# Shaping a minibinder for a dehydratase subunit

Our target was the medium subunit of a dehydratase from Desulfofundulus. The site combined helices, strands and loops, with both hydrophobic and charged side chains.

The target sequence: MSPVYARWTGERPAVVLMCPGRNVSEVLRREILLGLEEEGVPVVVQEGNGDAEELGHQAARLSPLEVGIGLDGQGKAVIHHRKLRRHQPVFTAHLNLRPEAARIVGTNAARLVKVLPFKSV

The starting binder, 80 residues long: DELDEKFKKRLDNFLIFIQQLKEWYNNPEDLIEIAEVIVDLMFYNVENPGYFPIESEEEKKEAKKEADELYEKFEKELLQ

Every structure and binding outcome here came from prediction, with nothing measured in a laboratory. Each trial modified the working design, the best so far, and only improvements were carried forward. Substitutions always refer to the binder.

## The helices and their connecting loop

Trial 1 made F14N, E47I and K60R in a design with no reliable placement on the target. It gave a poorer predicted binder, still unplaced, so contacts offered no explanation.

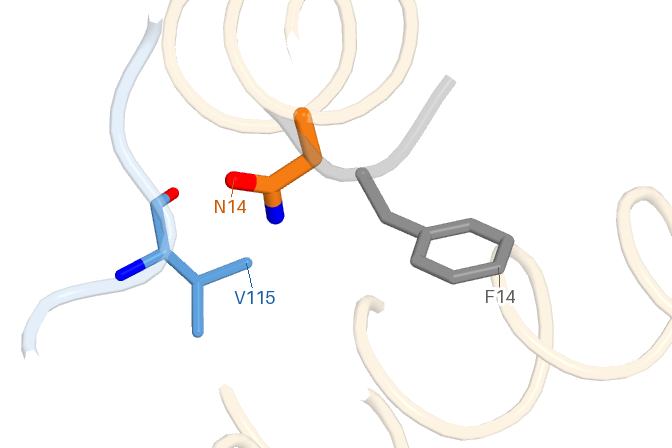
F14N near target V115, with the old side chain gray, the new one orange and the target blue. These views use one predicted model apiece and draw its polar contacts as dashes; the text counts only contacts that most of the models share.

Trial 2 tried I34L in helix 2, again without known contacts. The swap was predicted to be neutral, and the placement remained uncertain.

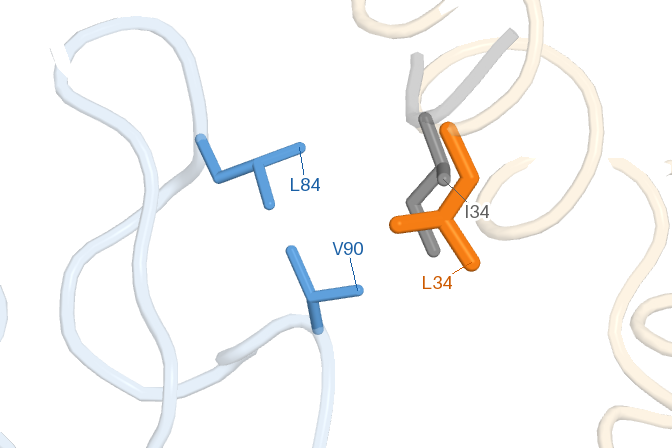
I34L near target L84 and V90.

Trial 3 made Y25H, in the loop after helix 1 of the same unplaced design. This better predicted binder became the working design. A credible pose emerged, with H25 resting against target V90 and hydrogen bonding to its backbone. Perhaps the smaller ring suited that strand's edge.

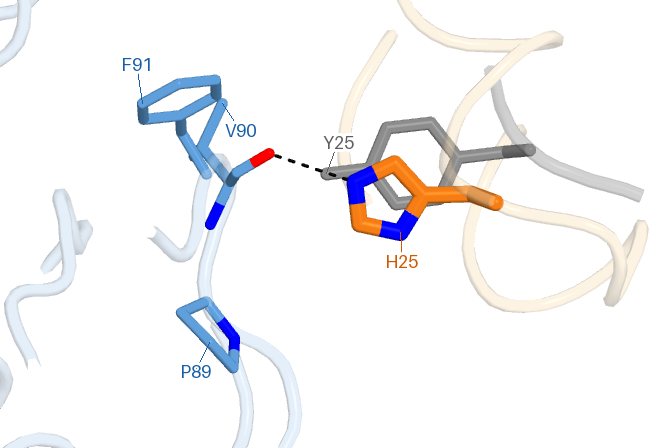
Y25H beside target P89, V90 and F91.

## Along the target's C-terminal loop

Trial 4 combined Q20M, D40Q and Y51W. Q20 had hydrogen bonded to the backbone of target F118, D40 had paired with target K83, and Y51 had touched target A14 and L65. Predicted binding was much poorer. The pose became uncertain, plausibly because methionine could not supply that hydrogen bond, nor glutamine the charge.

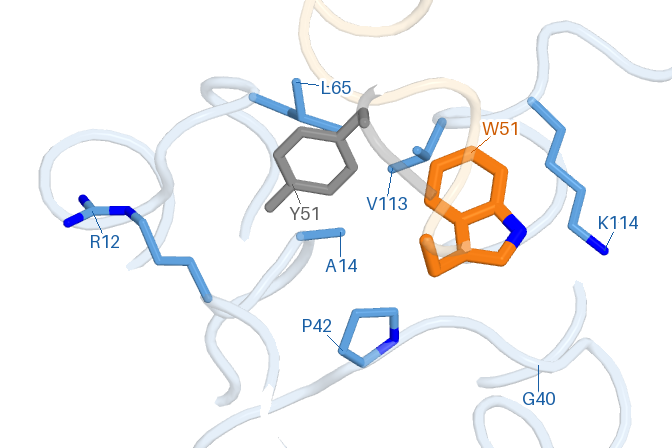
Y51W laid onto the earlier pose, near target R12, A14 and L65.

Trial 5 brought N13Y, L21A, E33R and F52A. N13 had touched target P117, E33 had formed a salt bridge with target R85, and the others had made glancing contacts. The set was predicted to be damaging and left no reliable pose. Charge repulsion and lost hydrophobic bulk may both have contributed.

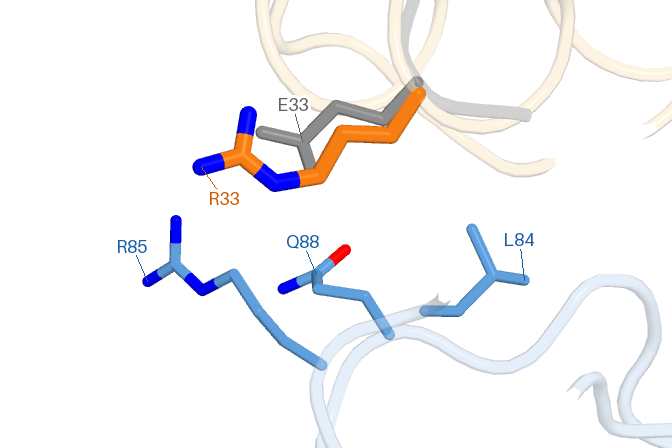
E33R near target L84, R85 and Q88.

Trial 6 made F17K, L21F, D30L and M42F. F17 had lain against target L112 and V115 through F118, with L21 and M42 at that patch's margins, while D30 had paired with target R85. The result was a far poorer predicted binder that could not be placed. Putting lysine's charge against a hydrophobic surface was one likely cost.

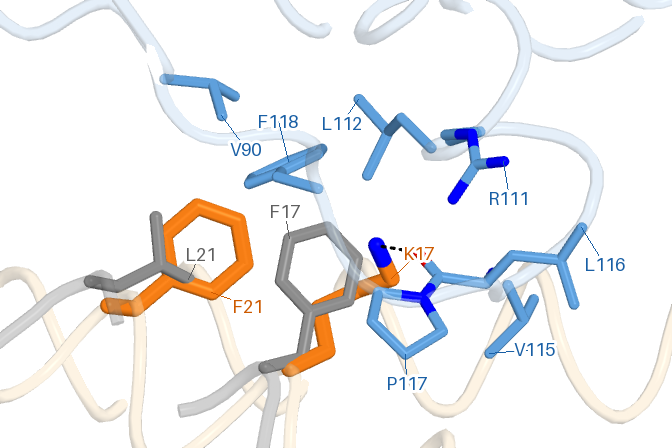
F17K and L21F with target V90, L112, V115 and F118.

Trial 7 combined F17L on that same patch, E33D at the residue paired with target R85, and V37I against target H81 and L84. It was predicted to be strongly advantageous, and all three were kept. In a shifted pose, L17 touched target V115 and F118, I37 retained its partners, and D33 lost the salt bridge. Binder L21 and I38 now met target V90 and V115, respectively. The helices may have seated better, though no single substitution could be credited.

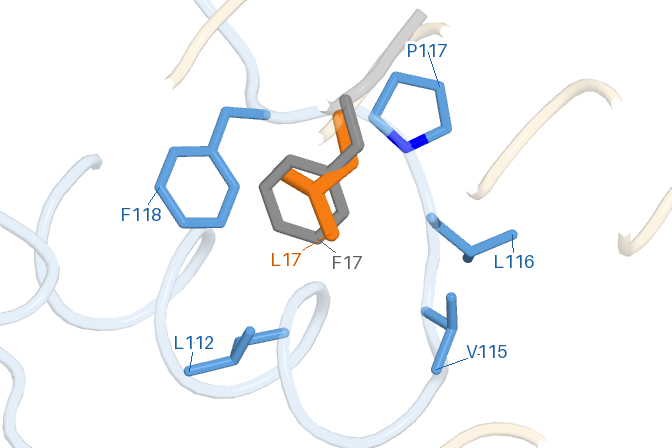
F17L beside target L112 and V115 through F118.

## The periphery and the binder's second loop

Trial 8 made D1P at the N-terminus, which had no lasting target contact. Predicted binding was essentially unchanged. Although the pose moved, proline likewise found no partner.

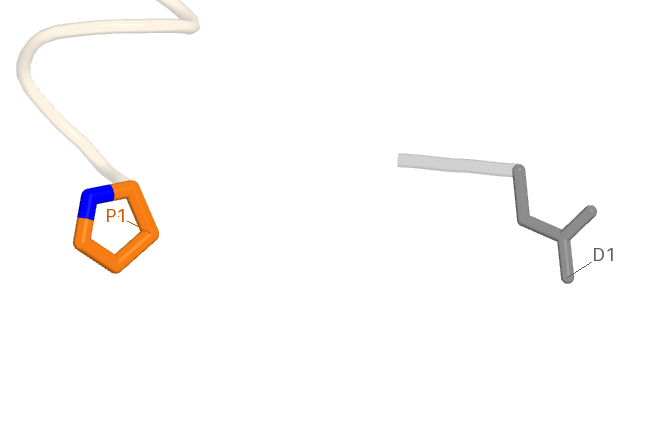
D1P, with the old binder laid onto the new pose and no target residue nearby.

Trial 9 introduced F14R, N27W and F52W. F14 had grazed target V115, N27 had been free, and F52 had nestled among target A14, V41, P42, L65, V113 and K114. The combination was predicted to be severely damaging. W27 reached target L84 and V90, but W52 retained only K114 of that group, suggesting tryptophan was too large for the recess.

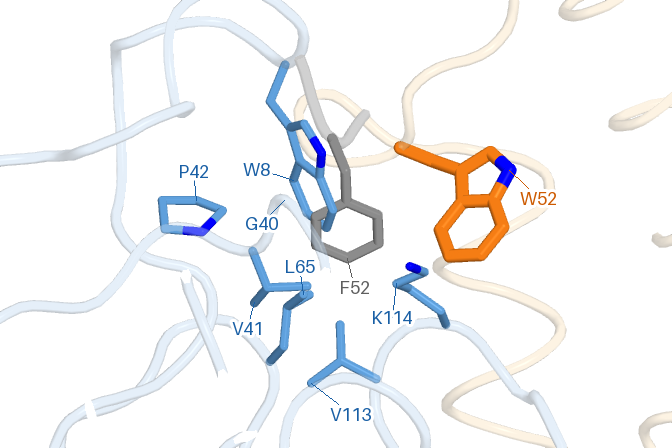
F52W near target V41, P42, L65 and K114.

Trial 10, Y71F, removed a hydroxyl from a side chain that brushed target L34. It was predicted to be tolerated, without benefit. F71 made no persistent contact, and packing gains and losses elsewhere may have cancelled.

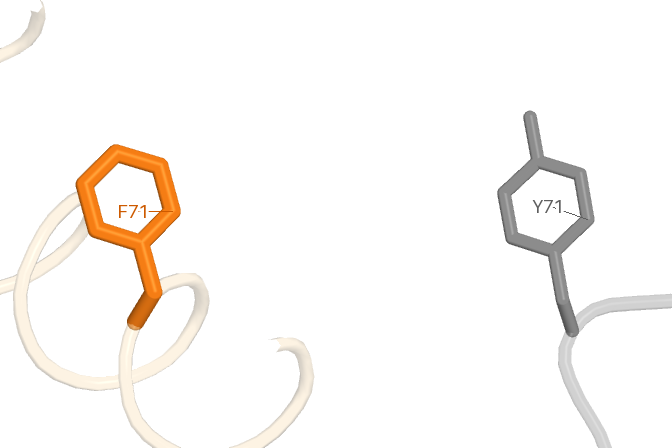
Y71F, with the old binder laid onto the new pose and no target residue in range.

Trial 11 made I16F, Q20L, F52S and E66D. I16 and Q20 had touched target P117, F52 had occupied its recess, and binder E66 had skimmed target R7. A much poorer predicted binder resulted, without a dependable pose. Serine probably left the recess unfilled, and leucine could not reproduce Q20's hydrogen bond.

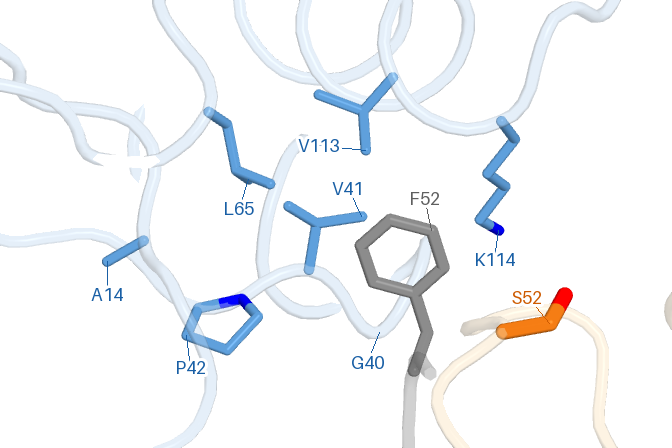
F52S with target A14, V41, L65 and V113.

## Around target R85 and Q88

Trial 12 combined W24M, D30H, D33E and G50K. W24 had touched target F91, D30 had paired with target R85, D33 had grazed target L84, and G50 had been free. This gave a better predicted binder and a new working design. M24 reached target F91 and F118, H30 hydrogen bonded to the backbone of target P89, and E33 took over the salt bridge. Methionine's flexibility and glutamate's reach may have helped in this shifted pose; K50 found no partner.

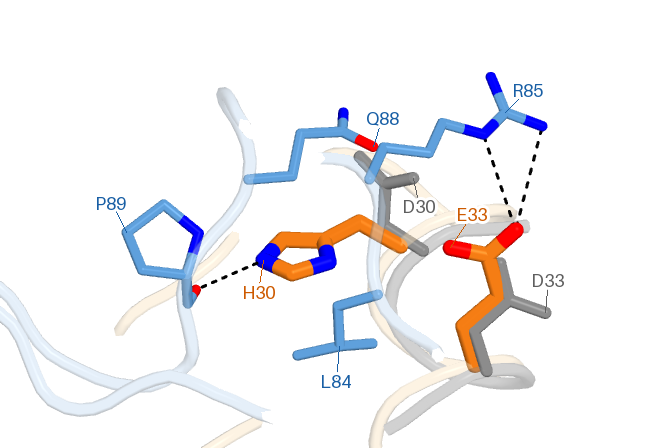
D30H and D33E beside target R85, Q88 and P89.

Trial 13 trimmed that unengaged lysine with K50A. The prediction hardly changed. Alanine made no contact either, suggesting the lysine side chain had contributed little.

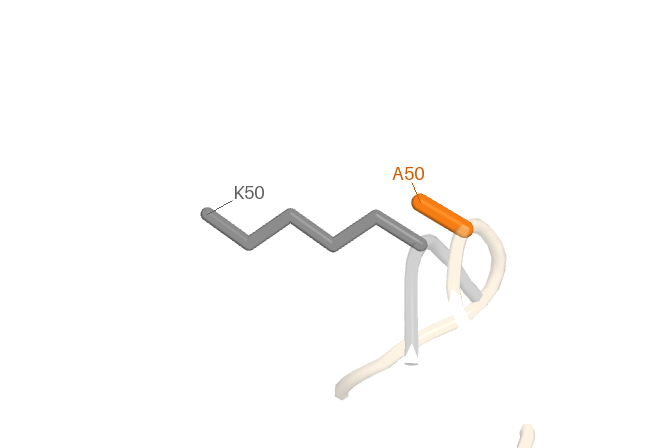
K50A, with no target residue close enough to show.

Trial 14 tried N13D, I34V and I54P. N13 had rested on target L116 and P117, I34 on target L84, and I54 on nothing consistently. Together they were predicted to be neutral, perhaps because D13 and V34 kept the same partners.

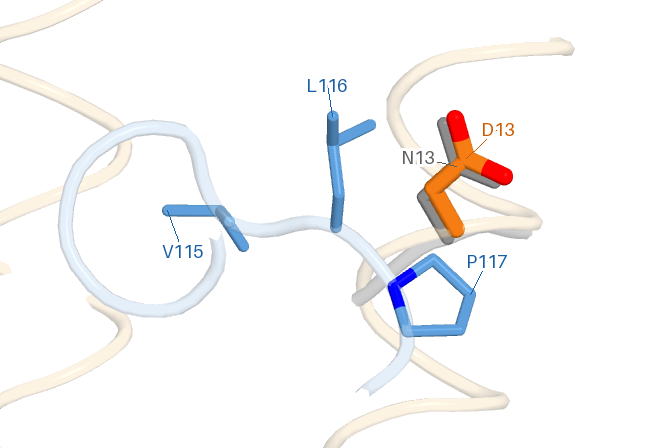
N13D beside target V115, L116 and P117.

Trial 15 made H25F, H30G and K64H. The two histidines had hydrogen bonded to the target backbone at V90 and P89, and K64 had paired with target E38. Predicted binding fell sharply. All those polar links vanished, and F25's packing against target L84, P89 and V90 apparently could not compensate.

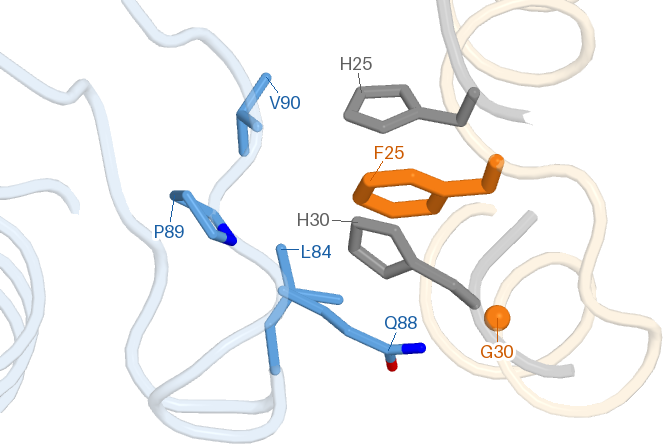
H25F and H30G near target L84, Q88, P89 and V90.

Trial 16 combined N13D, N27D and I38V. N13 had touched target L116 and P117, N27 had brushed target Q88, and I38 had leaned on target L112. The set was predicted to be advantageous and was carried forward. D27 hydrogen bonded to target Q88, V38 made only light contact, and binder Y44 gained target P13. Since N13D had also appeared in a neutral set, the new hydrogen bond seemed a likelier contributor, though it was never isolated.

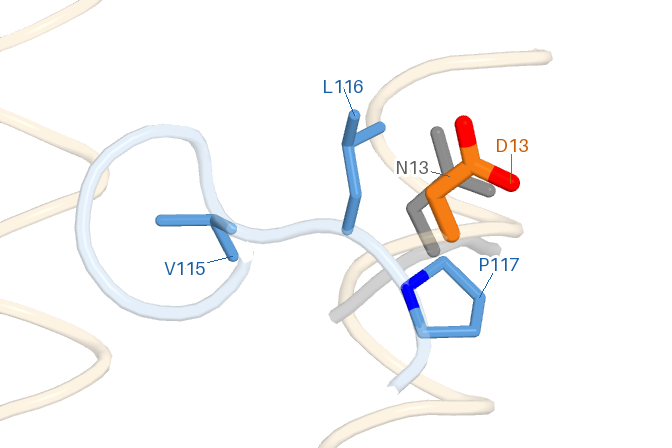
N13D with target V115 through P117.

## Around target P13 and V113

Trial 17 brought D13Q, N45E and F52W. D13 had touched target L116 and P117, N45 had hydrogen bonded to the backbone of target V113, and F52 had filled its recess. This was a poorer predicted binder. Q13 kept its partners, but E45 lost the bond and W52 disengaged. Glutamate's lack of a hydrogen bond donor and tryptophan's bulk were both plausible causes.

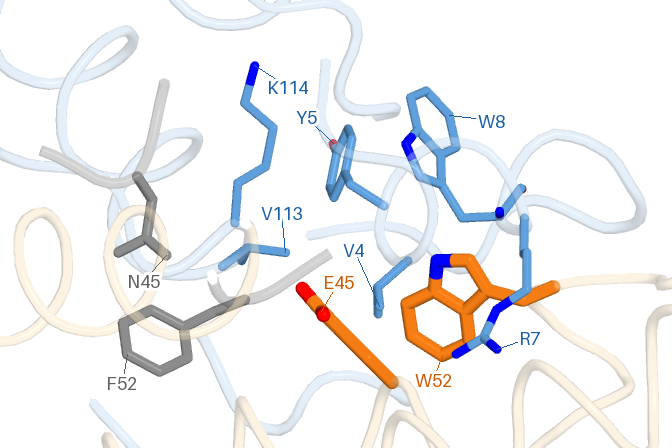
F52W and N45E near target W8, V113 and K114, with the old binder laid onto the new pose.

Trial 18 made F14M, Y51G, A63L and K64I. F14 had touched target V115, Y51 had lain against target R12 and P13, and the other two had grazed target E38. The combination was predicted to be damaging. Of the four, only M14 stayed in contact, and binder F52 lost target V41 and L65. Glycine may have loosened the loop holding that ring.

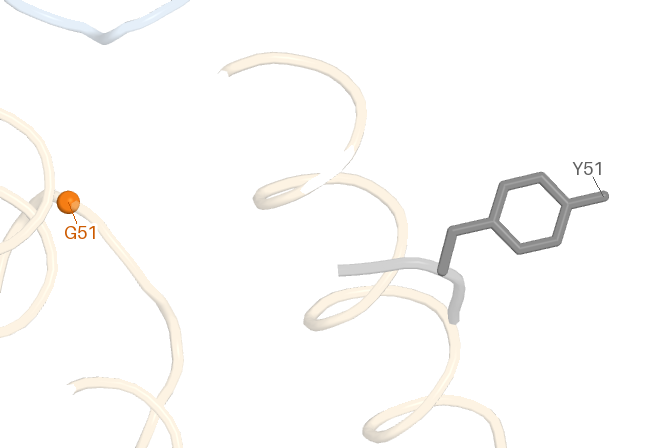
Y51G, with the old binder laid onto the new pose and no target residue near enough to draw.

## The whole interface

The best design came from trial 16 and was a far better predicted binder than the start. It carried N13D, F17L, W24M, Y25H, N27D, D30H, V37I, I38V and G50K, with position 33 back at glutamate.

Its sequence: DELDEKFKKRLDDFLILIQQLKEMHNDPEHLIEIAEIVVDLMFYNVENPKYFPIESEEEKKEAKKEADELYEKFEKELLQ

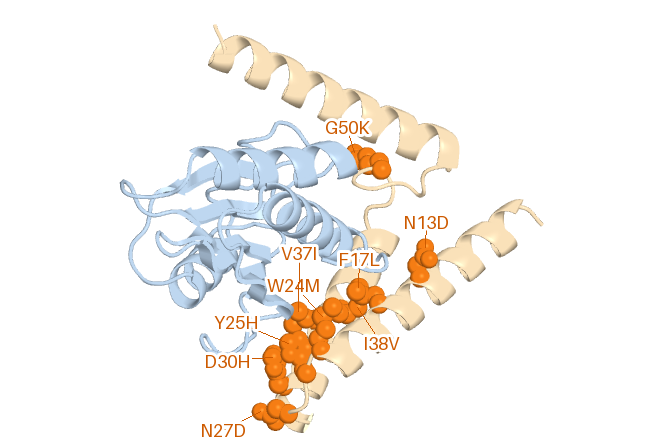
The final complex, with the target pale blue, the binder pale orange and side chains that differ from the start as orange spheres.

So what did this target want? The predictions favored a hydrophobic center of moderately sized side chains: binder L17, L21 and M24 around target F118, I37 against target H81 and L84, and L41 on target V67 and L112. Alongside, binder F52 filled the recess by target V41 and L65, with Y51 on target P13.

They also favored hydrogen bonds to the target backbone from binder Q20, H25, H30 and N45, and acidic side chains at binder positions 27, 33 and 40, facing target Q88, R85 and K83.

Designs fared worse in prediction when they put a positive charge at binder position 17 or 33, traded those hydrogen bonding residues for nonpolar ones, or made position 52 larger or much smaller. Those warnings all came from combined substitutions, so treat each as an inference.